# Mutating a minibinder against a Devosia plasmid stabilization protein

Our target was a plasmid stabilization protein from an unclassified Devosia.

Target sequence: MTKRAVLLAPRAEADLDRIALWIAEQGAPMTALEYVGRIRRFLASLDEFPERGRDYGAFRTGLRIVSFERRVVIAIVVRASRVEVQRVFSGGQDWRRAMRLHEDD

Starting binder: MDPFELYEELVREGPGPEELVERLEELAAAFRAQGREGGHRNILELLAEARRSRDASAPAPDDERARVYRRRFETYLRIAEVVVKRELARR

Folding the sequences together gives this model.
């Protein structure tokens, strides 16, 4: 069995927190914690099938864009021994523009 | 004093993980004492997450990771505020 860690960057962790708060503010705080939990379990599954999503390697080597339930867009970088989760965007965000701002930083 | 004002002050002052956990314990007990099972359950679930994050944050090695956890604790406090607000609205 190939050992491949799935690592969340600090910004991806902050993104998940933001999603949780947004859902809670829609009036469903229990749903918020449950939904983010489902996202985390999906992220953990990327260790087996990291080739999911669309290849954006032209922007950054190994970059892939994965969607979760057609509502959440996840930016990952696939490396030989690990998958790095860089960002988690909600469906209302312009993730393409945010990725350019992230690269400028 | 308004519970939202209390939580806003705590967020502004940047409470540590221990203070946040203590506040959530108090809030859970308050909901239980009032027979507000929905609020009690929601706060217990949030408390479990806050305790996990506190434990995971103990060896925060740099400023960036410290900011991540500080934001997460602020988010937990804001979620608690949502729960309190809904319980106060009474439906």

Nothing here was measured; all structures and binding effects are computational predictions.

## Step 1: p.Thr75Ala

We began in the binder's fourth helix, where Thr75 rested against the target's Asp17. Here was the deal with p.Thr75Ala: it was predicted to bind worse, so the starting design remained our baseline. The variant could not be placed reliably on the target. Perhaps alanine, lacking threonine's hydroxyl and methyl groups, offered too little surface.

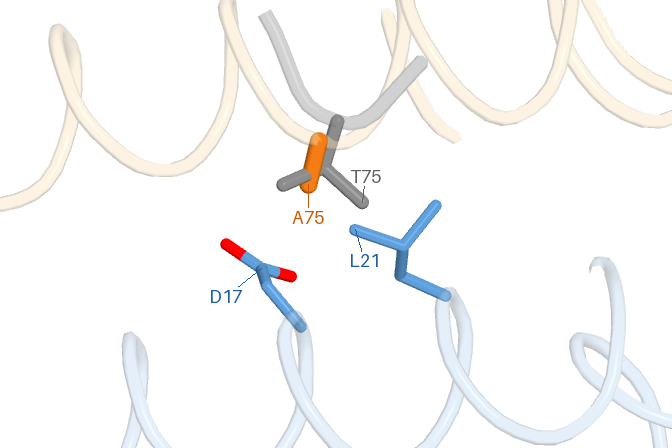
Here is p.Thr75Ala, with the old side chain in gray, the new one in orange and target Asp17 and Leu21 in blue. These views use one predicted model apiece and draw its polar contacts as dashes; the text follows the consensus of the predictions, so the two can differ.

## Step 2: p.Arg72Tyr + p.Arg78Lys

The binder's Arg72 formed salt bridges with target Glu13 and Asp17, while its Arg78 bridged to target Glu25 and lay against Leu21. With both mutated, recognition was predicted to deteriorate, and the baseline stood. No dependable binding arrangement emerged. Tyrosine's lack of charge was a likely culprit, although the two mutations weren't separated.

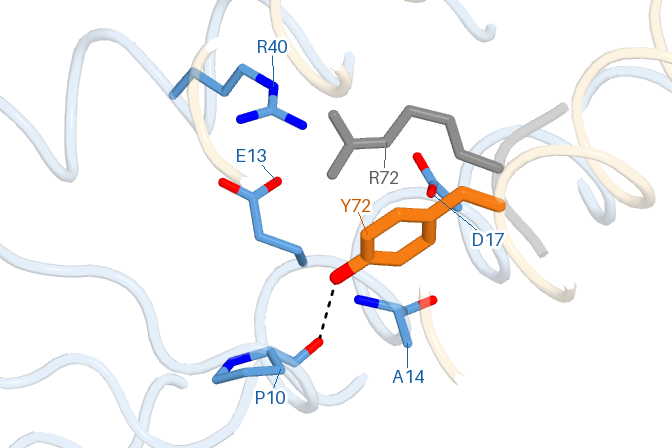
This view shows p.Arg72Tyr with target Pro10, Glu13, Ala14, Asp17 and Arg40.

## Step 3: p.Ile79Phe

Binder Ile79 nestled against the target's Leu21 and Ala24. The predicted verdict on phenylalanine: unfavorable, so isoleucine stayed. The modelled complex was too uncertain to interpret. Both residues are hydrophobic, so the trouble may have been fitting a large, rigid ring against the target's helix.

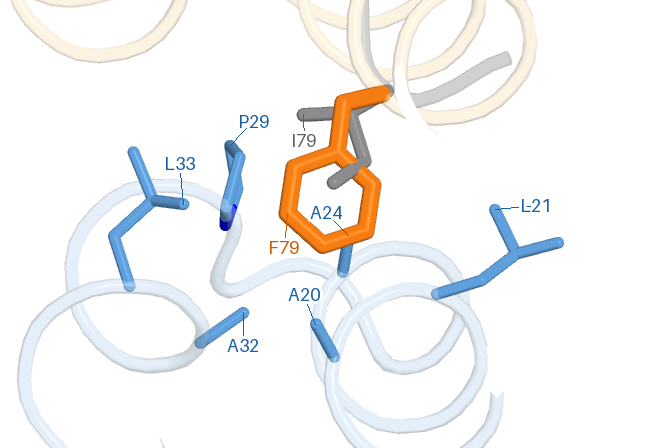
The p.Ile79Phe variant is laid onto the earlier design's pose, with target Ala20, Leu21, Ala24 and Pro29.

## Step 4: p.Glu45Pro + p.Leu46Lys

Over in the binder's third helix, Glu45 leaned on target Met30, and Leu46 just grazed target Leu33. This variant was predicted to bind worse and was dropped. Its position on the target was unresolved. Proline could have disrupted the helix, or lysine could have put a charge beside hydrophobic residues; we can't tell which mattered.

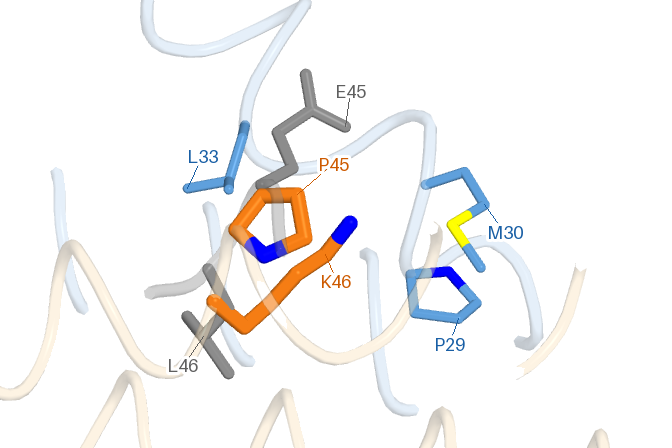
Here we see p.Glu45Pro + p.Leu46Lys with target Pro29, Met30 and Leu33.

## Step 5: p.Gly38Arg

Gly38, in that same binder helix, had no consistent contact with the target. With arginine there, recognition was predicted to continue largely unaltered, and the baseline kept glycine. Arginine found no lasting partner either, presumably because this position lay outside the interface.

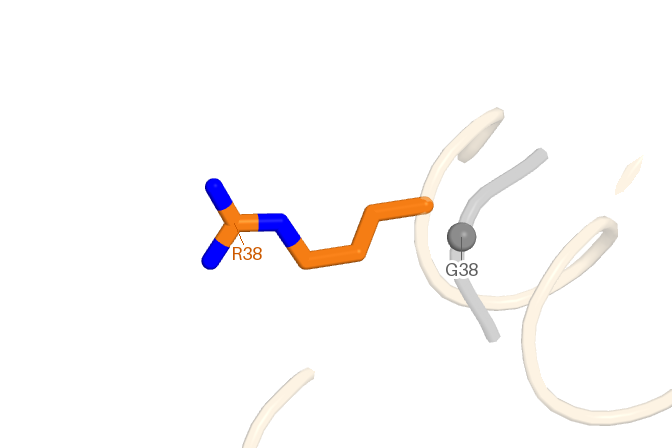
This is p.Gly38Arg, with no target residue near enough to draw.

## Step 6: p.Ile43Val + p.Thr75Ala

Binder Ile43 had no regular target partner, while Thr75, you'll recall, touched target Asp17. The computed effect of the pair: unfavorable, and neither was kept. There was no trustworthy complex to inspect. Since p.Thr75Ala had hurt alone, it may have been enough here; valine's effect remained unknown.

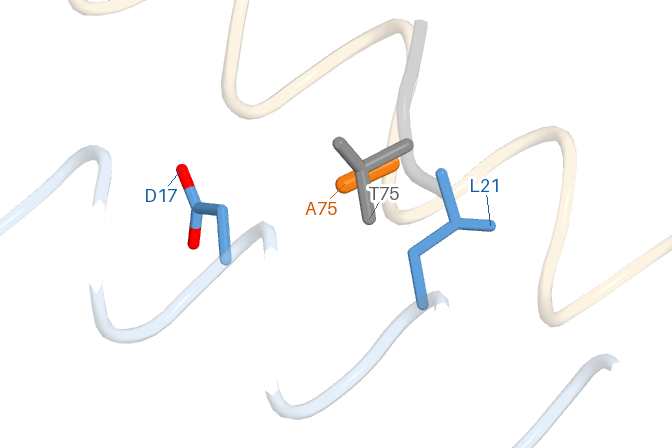
The p.Thr75Ala mutation appears beside target Asp17 and Leu21.

## Step 7: p.Glu64Pro

Early in the binder's fourth helix, Glu64 sat against target Pro10. The proline variant was expected to bind worse, so the baseline held. Its contacts couldn't be established, but proline may have removed useful packing or altered how the helix began.

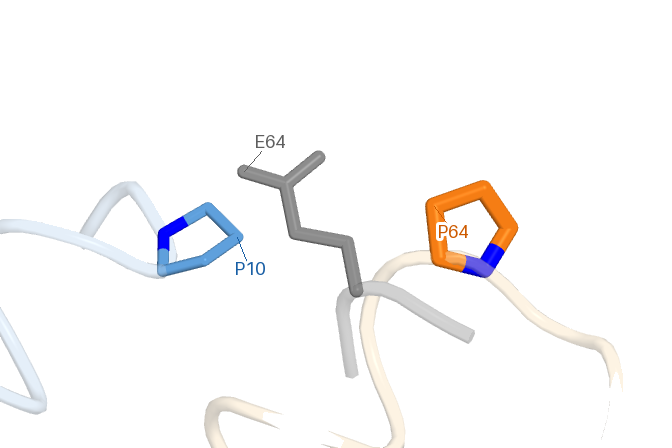
The p.Glu64Pro variant is superimposed on the earlier design's pose, next to target Pro10.

## Step 8: p.Arg72His

Now binder Arg72, the partner of target Glu13 and Asp17, changed alone. Given histidine, recognition was predicted to deteriorate, and arginine stayed. The variant settled into no convincing orientation. Histidine is shorter and mostly uncharged at neutral pH, so it probably couldn't sustain those salt bridges.

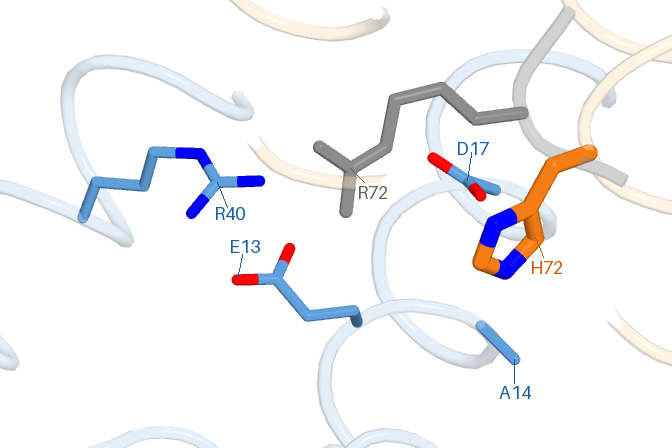
Here is p.Arg72His among target Glu13, Ala14, Asp17 and Arg40.

## Step 9: p.Asn42Asp

Back in the binder's third helix, Asn42 lay against target Met30. The prediction for aspartate: favorable, and this became our new baseline. Asp42 still lay against Met30, while binder Arg86 lost its packing against target Gly27. Those contacts didn't explain the gain.

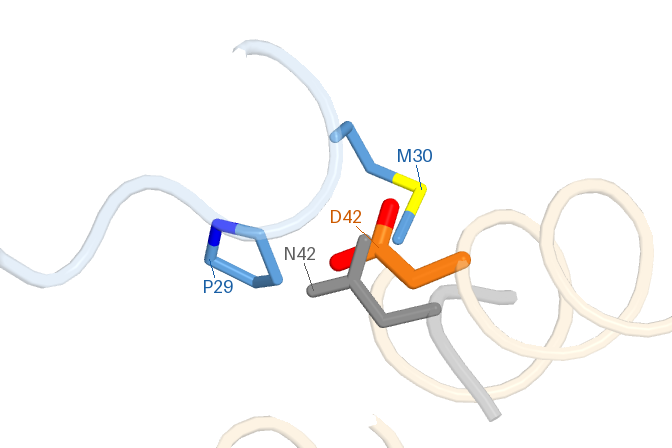
This close-up shows p.Asn42Asp with target Pro29 and Met30.

## Step 10: p.Arg72Lys

In the new baseline, binder Arg72 still bridged target Glu13 and Asp17, close to the target's like-charged Arg40. So here was the deal with lysine: predicted binding was far worse, and the mutation was discarded. No reliable complex emerged. Apparently charge alone wasn't enough; engaging both acids may take arginine's reach and its broad guanidinium group.

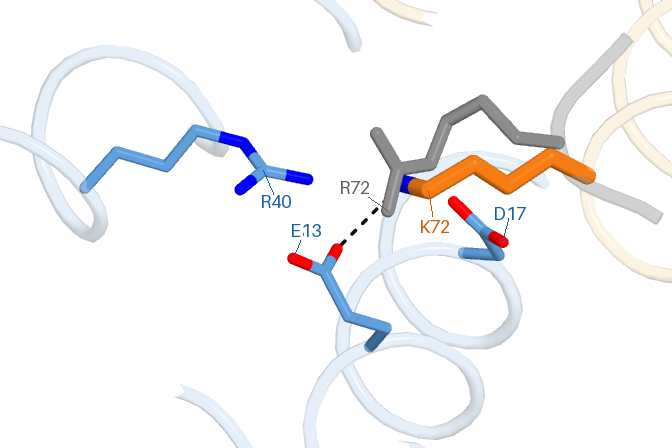
We see p.Arg72Lys beside target Glu13, Asp17 and Arg40.

## Step 11: p.Arg86Lys

Late in the binder's fourth helix, Arg86 by now only brushed target Pro29. With lysine in its place, recognition was expected to stay about the same, so the baseline didn't move. Lys86 merely skimmed target Gly27, suggesting that one marginal contact had replaced another.

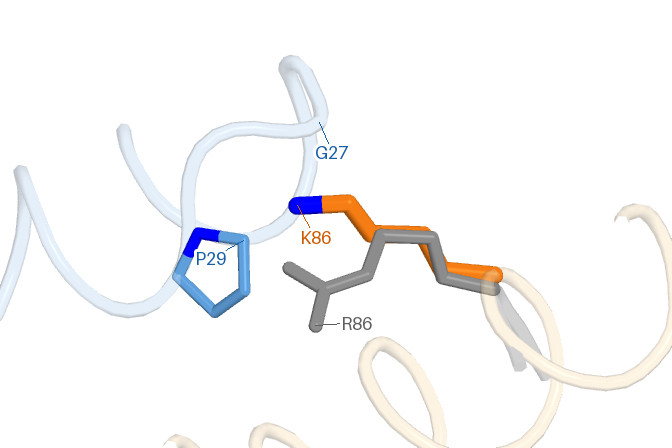
Here is p.Arg86Lys near target Gly27 and Pro29.

## Step 12: p.Tyr76Leu + p.Arg86Gln

Binder Tyr76 made no persistent target contact, and Arg86 had just that light touch on target Pro29. The predicted effect of mutating both: strongly favorable, and both entered the baseline alongside Asp42.

Leu76 grazed target Leu33. Gln86 hydrogen-bonded to the backbone of target Gly27 and rested against Pro29. Loops often leave backbone groups available, and glutamine's amide may have suited this one, while leucine may have eased the helix's fit. Neither was tried alone, so the credit belonged to the pair.

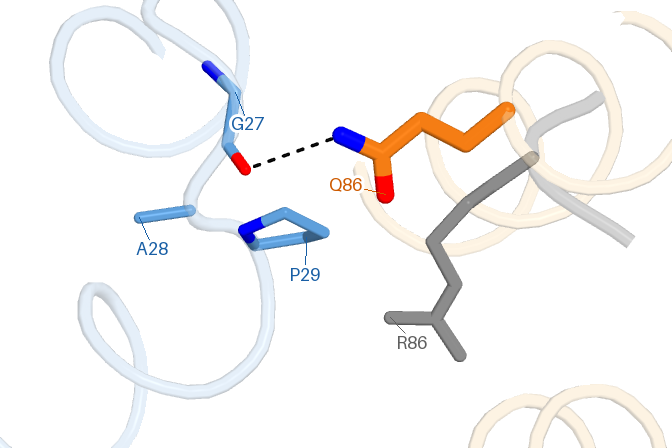
This view shows p.Arg86Gln with target Gly27, Ala28 and Pro29.

## Step 13: p.Val83Thr

Binder Val83 also pressed against target Pro29. The threonine variant was predicted to bind worse, so valine stayed. Thr83 made only glancing contact with target Pro29 and Met30. Threonine is about valine's size but trades a methyl for a hydroxyl, probably a poor match for this nonpolar patch.

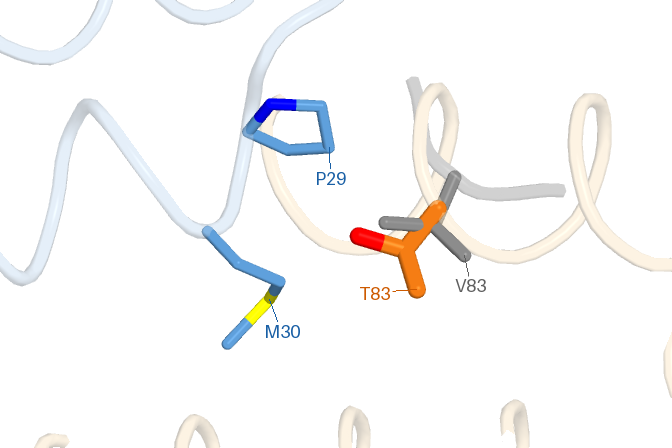
Here we have p.Val83Thr beside target Pro29 and Met30.

## Step 14: p.Val82Ile

Next door, binder Val82 lay against target Pro29 in this baseline. With isoleucine, recognition was predicted to improve, and the mutation was carried forward. Ile82 reached target Ala24 and Glu25 as well as Pro29, although binder Thr75 loosened its contact with target Asp17. The extra carbon plausibly filled space where the target's helix met its loop.

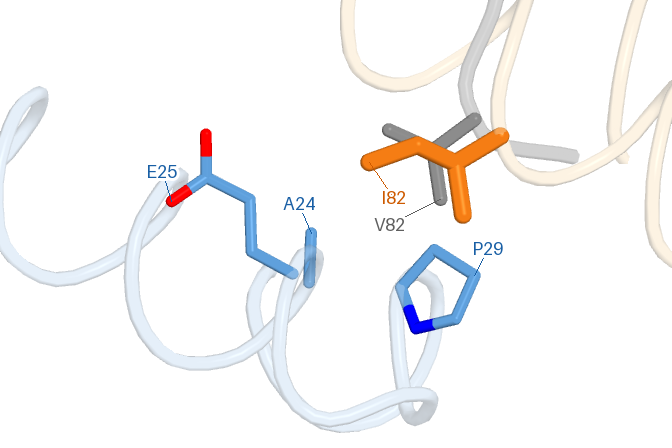
This is p.Val82Ile with target Ala24, Glu25 and Pro29.

## Step 15: p.Val68Ile

The same swap came to binder Val68, which sat against target Pro10 and Glu13. The computed verdict: essentially no effect, and the baseline kept valine. Ile68 touched the same residues, so the added carbon seemingly found nothing more to do.

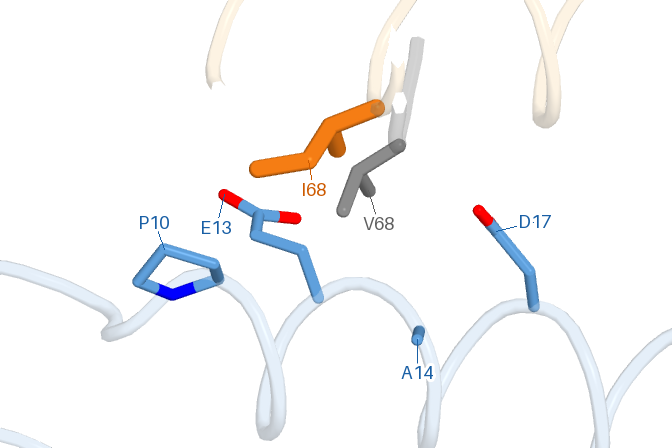
The p.Val68Ile mutation appears with target Pro10, Glu13, Ala14 and Asp17.

## Step 16: p.Thr75Ala

By this point, binder Thr75 only skimmed target Asp17 and Leu21. The alanine variant was again predicted to bind worse, and threonine stayed. Ala75 retained just a faint contact with Leu21. Threonine's light touch may have mattered, though such slender contacts hardly settled the question.

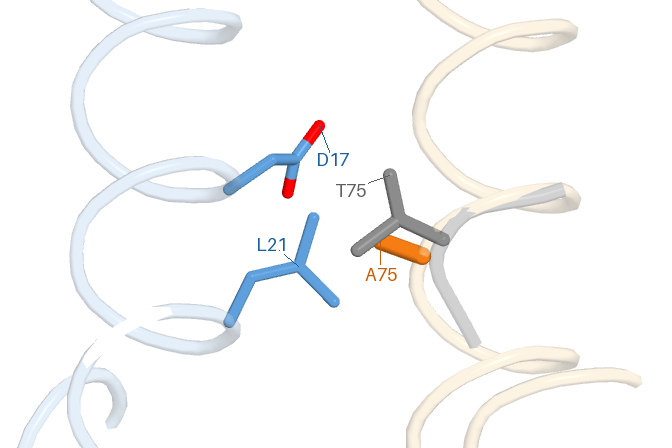
Here is p.Thr75Ala next to target Asp17 and Leu21.

## What this target wants from a binder

The best design carried p.Asn42Asp + p.Tyr76Leu + p.Val82Ile + p.Arg86Gln. It was predicted to bind far better than the start, with a confidently modelled interface.

Final binder: MDPFELYEELVREGPGPEELVERLEELAAAFRAQGREGGHRDILELLAEARRSRDASAPAPDDERARVYRRRFETLLRIAEIVVKQELARR

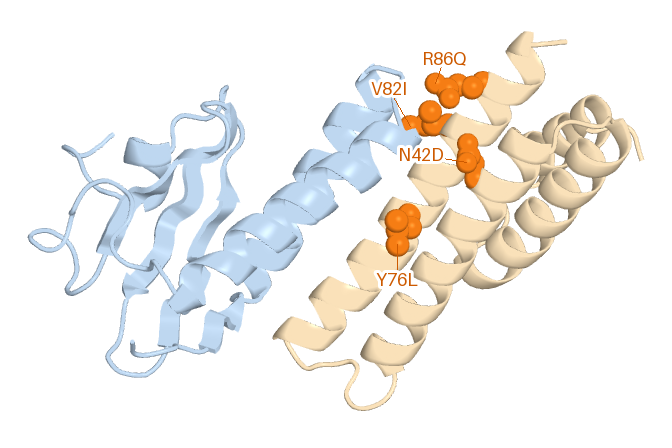
The whole final complex shows the target in pale blue, the binder in pale orange and the mutated side chains as orange spheres.

So what should you take home? The binder's fourth helix carried most of the interface. At its beginning, Glu64 and Val68 covered target Pro10, and Arg65 hydrogen-bonded to the backbone of target Leu8. The predictions strongly favored arginine at binder position 72, facing target Glu13 and Asp17, and preferred threonine to alanine at 75. Binder Arg78 added a salt bridge to target Glu25, though it was never tested alone.

Further along, the predictions favored branched hydrophobic side chains, the binder's Ile79, Ile82 and Val83, over the target's surface from Ala20 to Pro29. They also favored binder Gln86 at the target's loop, in combination with Leu76. From the binder's third helix, Leu46 covered target Met30 and Leu33, and aspartate beat asparagine at 42 for reasons that stayed unclear.

And what should you avoid in the binder? The predictions argued against replacing Arg72, even with lysine, and against phenylalanine at 79, threonine at 83, proline at 64, and proline at 45 paired with lysine at 46.